A nanobody against an AMP-binding enzyme

A phenylalanine, set on a strand in the company of leucines and lysines, is the most distinctive residue of the site examined here. It belongs to the target, an AMP-binding enzyme from Gammaproteobacteria.

Target sequence: MVKDKKEGFPSSYLTNESSLACQLKIIDGNLWIKSANGCTKFIKGDLDIDDAGFINTGDMVKIEKDRVFFLGRKSGSINVGGNKVMPEKVESVLEQHSYVVMAKVFSKANSVLGSLVACEIVLDQNAKGLPFKEVKREVLSFCKEELQLFEMPALVKVVEAIKINATGKKVRS

Starting nanobody sequence: EVQLVESGGGLVQAGGSLRLSCVASGIDFDVLDLAWYRQPPGNERDWVATIVLVMVKVADSVKGRFTVSRDNAKNTLYLQMNSLEPEDTATYYCWDESENIWGQGTLVTVSS

Structure prediction before any mutation:
Amino acid sequence: MVKDKKEGFPSSYLTNESSLACQLKIIDGNLWIKSANGCTKFIKGDLDIDDAGFINTGDMVKIEKDRVFFLGRKSGSINVGGNKVMPEKVESVLEQHSYVVMAKVFSKANSVLGSLVACEIVLDQNAKGLPFKEVKREVLSFCKEELQLFEMPALVKVVEAIKINATGKKVRS
Amino acid sequence: EVQLVESGGGLVQAGGSLRLSCVASGIDFDVLDLAWYRQPPGNERDWVATIVLVMVKVADSVKGRFTVSRDNAKNTLYLQMNSLEPEDTATYYCWDESENIWGQGTLVTVSS
Repeated sequence: MVKDKKEGFPSSYLTNESSLACQLKIIDGNLWIKSANGCTKFIKGDLDIDDAGFINTGDMVKIEKDRVFFLGRKSGSINVGGNKVMPEKVESVLEQHSYVVMAKVFSKANSVLGSLVACEIVLDQNAKGLPFKEVKREVLSFCKEELQLFEMPALVKVVEAIKINATGKKVRS
Repeated sequence: EVQLVESGGGLVQAGGSLRLSCVASGIDFDVLDLAWYRQPPGNERDWVATIVLVMVKVADSVKGRFTVSRDNAKNTLYLQMNSLEPEDTATYYCWDESENIWGQGTLVTVSS
């Protein structure tokens, strides 16, 4: 993966970089990868492989302004009444608000809809003295401008910190 | 503390209508996952309808006859029941699934 100071990676890696060790493509938002020089080892129960030798990574991505951005793991999506919610998208929107330093989004069981969106947020210093109802109202009002209704957090909790595992991913607990 | 208080039950003839109310206090009403359940005499509680945010689902047995709505300014969930049948006789409960909080119930009796 290219490491630079911008989020995502250049979309040119999808079609034009013959010097790369692998090829990349996006199908229906899924990132697929094929090793330029490696054998694809597919055993029943492993990743999906297409006829051209591309392996479905299970990563959802989008292209914006010549760059490919990671949206989240397909397997980590939340089903809200038949609608797919990517926790990472909701976290990104929450973290844009000045009250929120970090957010973790997860599913909350719902007996009819299957799941609802829930979140934990770590507050910025500018919000730590404010009443919780005010903080919640402001953050959710912002989210309404950016999220679909089924993506909106139905539960918001303030926490002191969100754990990060050794791979840099948020720990669900 | 979350509290749910149902009202609007009573005796009604078959084919009639009633509107039930559930007033919520102690929490932010517009993010609740609220439901209506009913318990016919001598039976288990049955799901009737759920509203979460603006999404509504209604049990097949009452689809087209019952409508659920809410008024966030009044912290009130409504169940509009039309074309009532004797089989709709039950105690109707409001339920907050997230907190696992039930109201006291309101009795609806539909006479034939």

All structures and binding effects described here are computed, and none is measured. Residues are numbered sequentially along each chain, without an antibody scheme. Substitutions are always in the binder, within its recognition loops CDR1, CDR2 and CDR3.

1. The first mutant, Asp28→Leu/Leu53→Asn/Lys57→Arg/Ser98→Ile, alters all three loops. The starting design has no reliable placement on the target, so the old residues have no assignable contacts. With these substitutions, the target is predicted to find the binder a looser partner. The mutant cannot be placed either, which leaves the loss unexplained, and the starting design is retained.

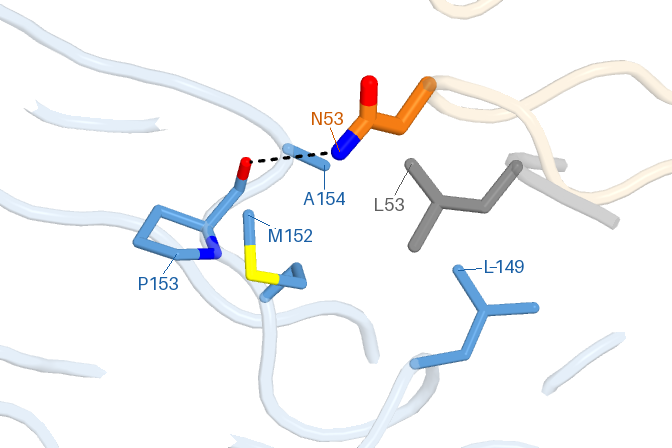
Leu53→Asn is shown near target Leu149, Met152 and Ala154, with the old side chain gray, the new one orange and target residues blue. Here and below, any dashes link polar atoms that lie close in one sampled model; the text goes by what most predictions agree on, which may be fewer bonds.

2. Val31→Phe/Leu53→Tyr replaces aliphatic side chains in CDR1 and CDR2, neither with known partners, by aromatic rings. This mutant is expected to bind about as well as the starting design. The added ring surface yields no well-defined complex, and the pair is not carried forward.

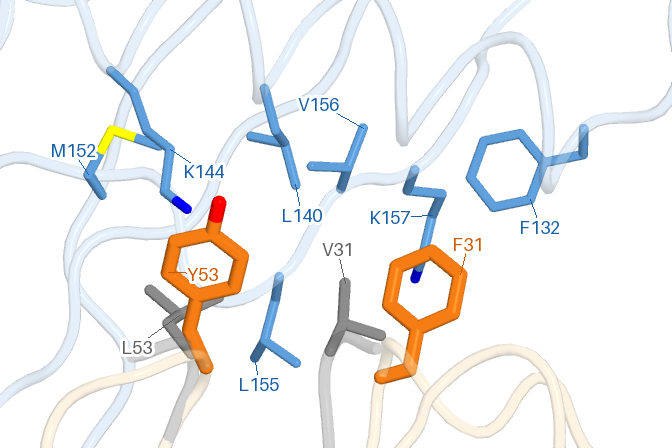
Val31→Phe/Leu53→Tyr is shown near target Leu140, Lys144, Met152 and Leu155, with the old binder laid onto the new pose.

3. Lys57→Tyr/Glu97→His exchanges charged residues in CDR2 and CDR3, again without assignable contacts, for polar rings. In the model, the pair seems unfavorable to binding. No dependable interface emerges to suggest why, and the starting design stays.

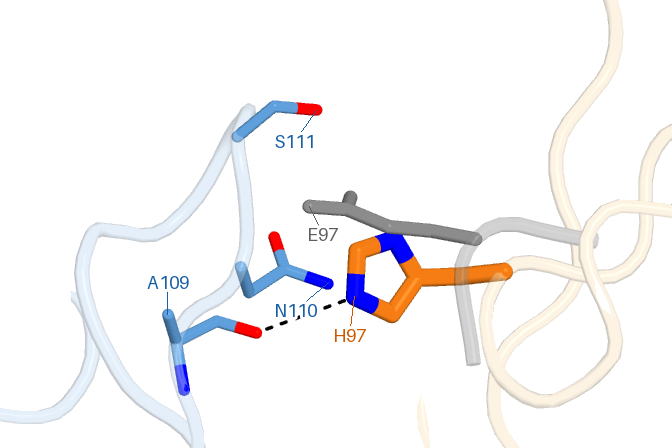
Glu97→His is shown beside target Ala109, Asn110 and Ser111.

4. Asp33→Trp/Glu97→Asp puts a bulky indole in CDR1 and shortens an acid in CDR3, at positions whose partners are undefined. Given these substitutions, the binder is predicted to bind worse. Its position remains uncertain, so contacts offer no explanation, and neither change is kept.

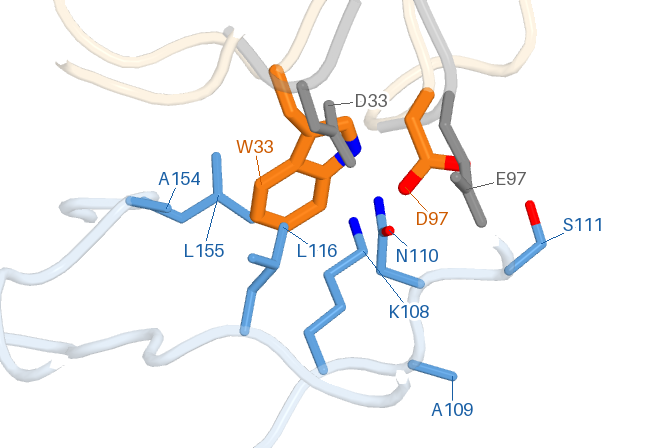
Asp33→Trp/Glu97→Asp is shown near target Lys108, Asn110, Ser111 and Leu116.

5. Val31→Phe/Met55→Arg replaces two nonpolar residues of unknown contacts, in CDR1 and CDR2. The mutant is predicted to show far stronger binding than the starting design and becomes the best design so far. A defined complex now appears, in which Phe31 lies against target Lys108, Ala118, Leu155, Val156 and Lys157. Arg55 rests on target Leu113 and hydrogen-bonds to the backbone of Leu113 and Ser115. The ring plausibly suits a strand surface lined by aliphatic groups and lysine stems, while the guanidinium can donate to backbone carbonyls. Phe31 brings no gain in mutant 2, so the benefit may depend on Arg55 or on the combination.

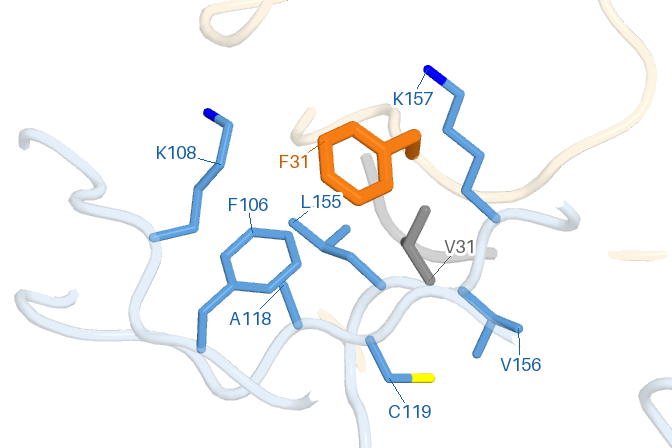
Val31→Phe is shown among target Phe106, Lys108, Ala118 and Leu155, with the old binder laid onto the new pose.

6. Glu97→Pro/Ser98→Gly alters CDR3, where Glu97 hydrogen-bonds to target Asn110 and Ser111, including the latter's backbone, and Ser98 grazes target Lys108. Following these substitutions, the modelled complex is far less stable, and they are dropped. The binder no longer has a clear position. Proline cannot reproduce the carboxylate's hydrogen bonds, and both new residues may change the loop's shape.

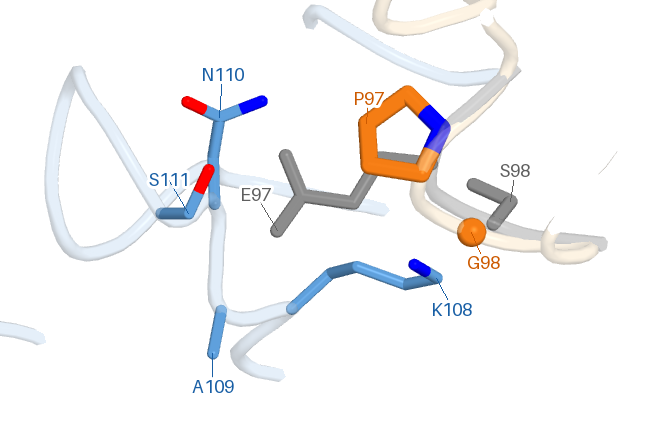
Glu97→Pro/Ser98→Gly is overlaid on the earlier pose beside target Lys108, Asn110 and Ser111.

7. Asp33→Asn/Leu53→Ala changes a CDR1 acid that hydrogen-bonds to target Asn110 and a CDR2 leucine that leans on target Met152 and Ala154. If the pair is built in, the target is expected to find the binder a much looser partner. No convincing complex remains, and mutant 5 stands. Alanine probably gives up nonpolar contact, and an amide is a weaker hydrogen-bond acceptor than a carboxylate, but the two effects cannot be separated.

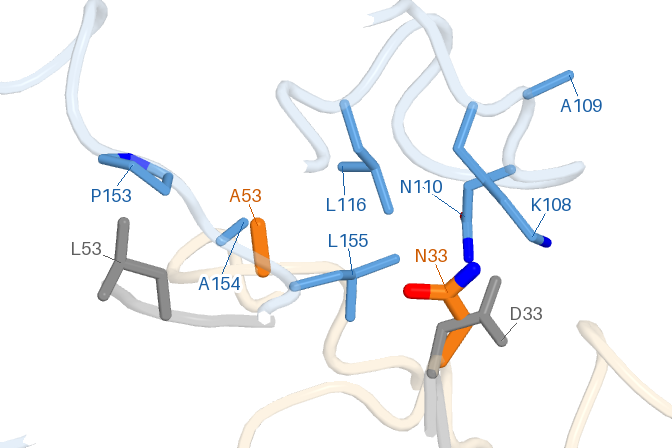
Asp33→Asn/Leu53→Ala is overlaid on the earlier pose near target Asn110, Leu116, Pro153 and Ala154.

8. Leu53→Tyr/Val54→Asn changes the same leucine and its neighbor, which touches target Leu149. This mutant is predicted to bind more avidly than the best design so far, and both substitutions are carried forward. Tyr53 and Asn54 keep their predecessors' partners, while binder Val52 gains contact with target Ala154 and Leu155, and binder Arg55 with target Leu116. The gain may therefore come from a closer seating of CDR2 as a whole.

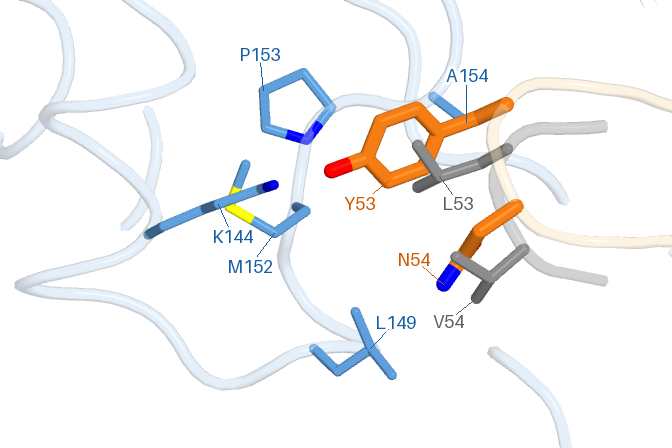
Leu53→Tyr/Val54→Asn is shown with target Lys144, Leu149, Met152 and Ala154.

9. Asp33→Ile/Ser98→Asn replaces residues that now hydrogen-bond to target Asn110 and Lys108, respectively. Placed in the best design so far, the pair appears highly unfavorable to computed binding and is discarded. The binder shifts, with Ile33 meeting target Leu116 and Asn98 bonding to the backbone of target Ala154. CDR2 finds new contacts, but binder Asp30 loses its packing against target Lys136 and its backbone bond to target Val156, and binder Phe31 leaves target Leu155. The new contacts apparently do not compensate for the disturbance of CDR1.

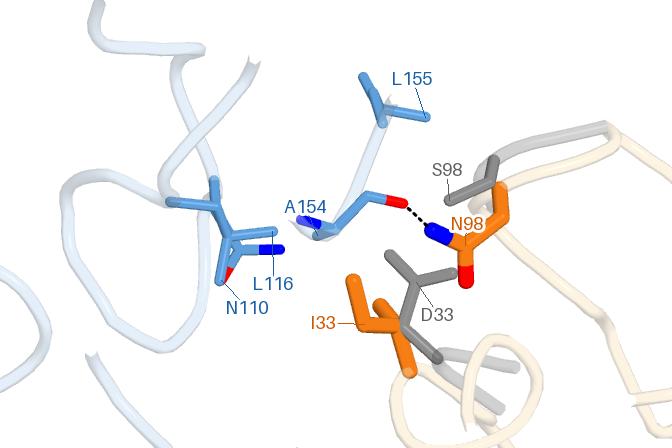
Asp33→Ile/Ser98→Asn is shown near target Asn110, Leu116 and Ala154, with the old binder laid onto the new pose.

10. Asp30→Trp/Asn54→Met introduces larger, less polar side chains in CDR1 and CDR2. Asp30 forms salt bridges with target Lys133 and Lys136 and a main-chain hydrogen bond with target Val156, while Asn54 touches target Leu149. Given this pair, the binder is expected to bind far worse, so mutant 8 is retained. The new residues cannot be placed with confidence. Loss of the charge facing the lysines is a likely cause, though Met54 may contribute.

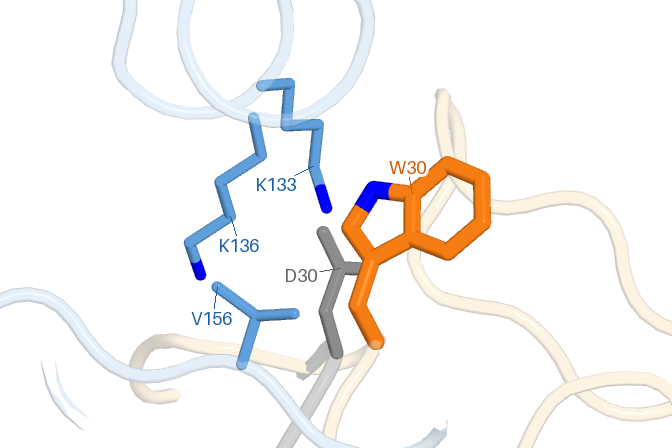
Asp30→Trp is overlaid on the earlier pose beside target Lys133, Lys136 and Val156.

11. Asp33→Ala/Tyr53→Thr shortens the side chain bonded to target Asn110 and the one lying on target Met152 and Ala154. The mutant is predicted to show much weaker binding than the best design so far and is set aside. It has no settled orientation. As in mutant 7, losing the carboxylate together with bulk at position 53 probably weakens the hold of two loops at once.

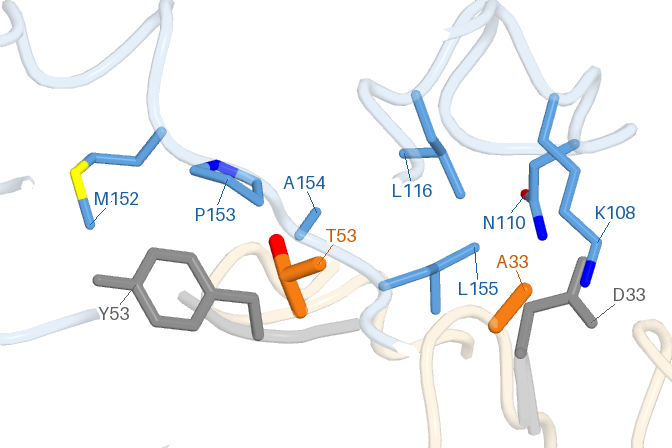
Asp33→Ala/Tyr53→Thr is overlaid on the earlier pose near target Asn110, Met152 and Ala154.

12. Tyr53→Gln/Arg55→Met replaces the CDR2 ring on target Met152 and Ala154, along with the arginine that touches target Leu113 and Leu116 and bonds to the nearby backbone. Following the exchange, the computed complex is far less stable, and mutant 8 stays. No reliable new contacts can be named. Glutamine offers less flat packing surface than tyrosine, and methionine has no side-chain hydrogen-bond donor, so either could be responsible.

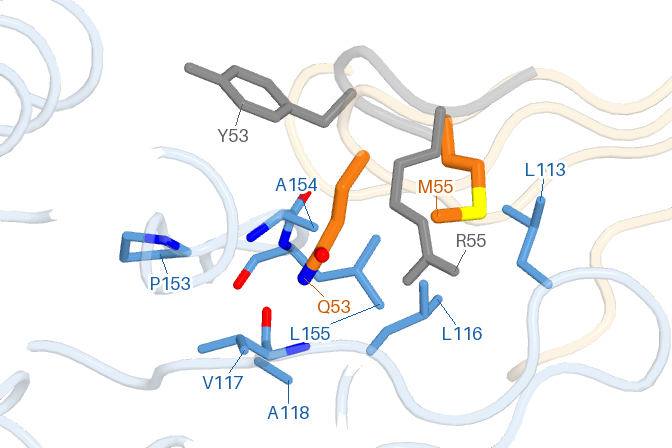
Tyr53→Gln/Arg55→Met is overlaid on the earlier pose near target Leu113, Leu116 and Ala154.

13. Asp28→Gly/Asp33→Asn removes two charges from CDR1, where Asp28 only brushes target Lys157 and Asp33 bonds to target Asn110. The target is predicted to find this binder a far looser partner, and the pair is not kept. The complex again becomes ill defined. Every mutant that replaces Asp33 has fared worse, which suggests that even a similarly shaped amide cannot stand in for it. That change is never made alone, however, and Gly28 may also loosen the loop.

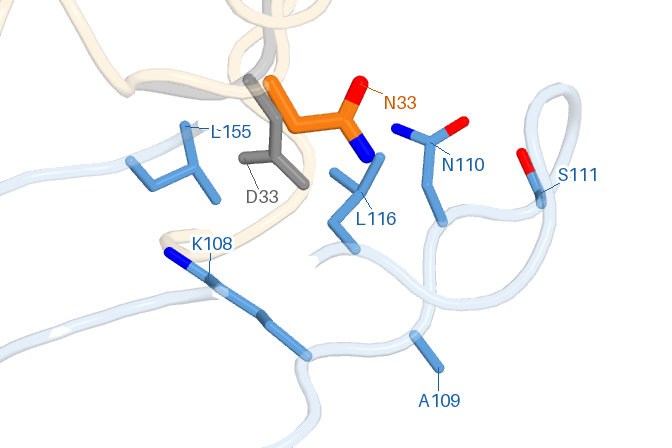
Asp33→Asn is overlaid on the earlier pose beside target Lys108, Asn110 and Leu116.

14. Val52→Ile/Tyr53→Phe adds a carbon and removes a hydroxyl in CDR2. Val52 nestles among target Leu113, Leu116, Ala154 and Leu155, and Tyr53 covers target Met152 and Ala154. In the model, this conservative pair seems strongly unfavorable to binding, and it is dropped. The binder loses its defined placement. Isoleucine may overfill a snug space, or the hydroxyl may matter in a way that these packing contacts do not reveal.

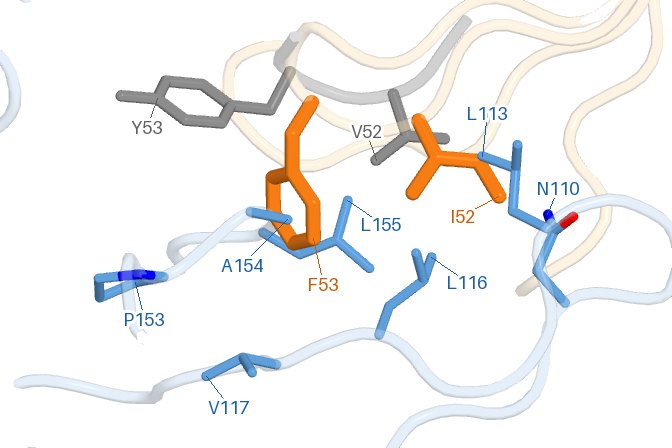
Val52→Ile/Tyr53→Phe is overlaid on the earlier pose among target Leu113, Leu116, Ala154 and Leu155.

15. Phe31→Trp/Leu32→Met/Arg55→Tyr/Val56→Asp changes adjacent pairs in CDR1 and CDR2. Phe31 lies on target Phe106, Lys108 and Leu155 through Lys157, and Arg55 bonds to the backbone of target Leu113 and Ser115. Leu32 and Val56 only skim target Leu155 and Leu113, respectively. Given all four substitutions, the binder is predicted to bind better, and they are kept. Trp31 retains the ring's packing partners and also reaches target Ala118, while Tyr55 trades the arginine's bonds for packing against target Val80 and Phe150. Met32 and Asp56 remain marginal. Binder Tyr53 gains contact with target Leu140 and a main-chain bond with target Ala154, and binder Asn54 bonds to the backbone of target Leu149. Binder Val52 and Lys57 lose touch with target Leu155 and Leu113, respectively. Broader aromatic burial is a plausible reason for the gain, but no single substitution can be credited.

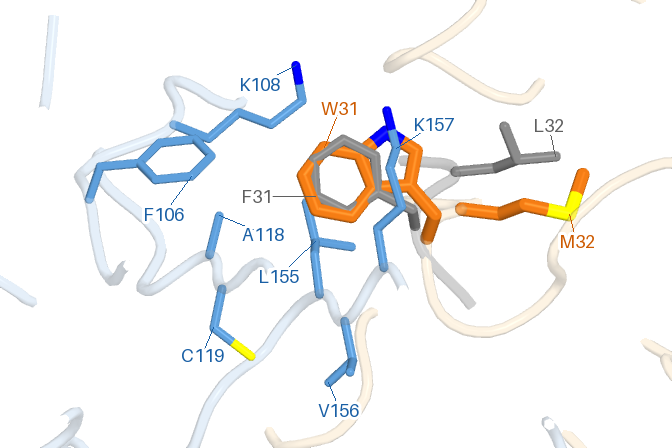
Phe31→Trp/Leu32→Met is shown among target Phe106, Lys108, Ala118, Leu155 and Lys157.

Mutant 15 is the best design overall, differing from the start by Val31→Trp/Leu32→Met/Leu53→Tyr/Val54→Asn/Met55→Tyr/Val56→Asp. Its predicted binding is far better than that of the starting design, although the interface is modelled with only moderate confidence.

Final nanobody sequence: EVQLVESGGGLVQAGGSLRLSCVASGIDFDWMDLAWYRQPPGNERDWVATIVYNYDKVADSVKGRFTVSRDNAKNTLYLQMNSLEPEDTATYYCWDESENIWGQGTLVTVSS

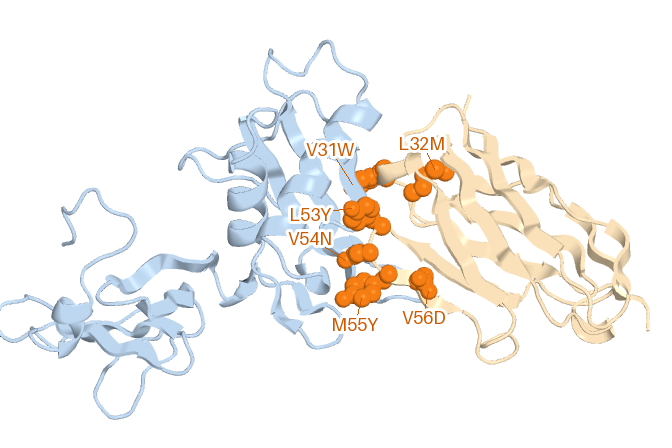
The whole final complex is shown with the target pale blue, the binder pale orange and the side chains that differ from the start as orange spheres.

The predictions favor a binder that sets aromatic rings on this target's nonpolar surfaces and flanks them with acids. In CDR1, they favor a large ring at position 31, against the target strands around Phe106 and Leu155. Beside it, Asp28 and Asp30 form salt bridges with target Lys136, and Asp33 bonds to target Asn110. In CDR3, they favor Glu97, which bonds to target Asn110 and Ser111.

In CDR2, the preference is for a compact valine at 52, against target Leu113 and Leu116, and a tyrosine at 53, which in the final model lies on target Leu140, Met152 and Ala154 and hydrogen-bonds to target Lys144. Asparagine at 54 supplies bonds to the target backbone. Position 55 accommodates either arginine, bonding to the backbone around target Leu113, or tyrosine, packing against target Val80 and Phe150.

The predictions disfavor removing the acids at binder positions 30, 33 and 97, putting a small or nonaromatic polar residue at 53, and combining isoleucine at 52 with phenylalanine at 53. Because every mutant carries several substitutions, each of these preferences is an inference from combinations.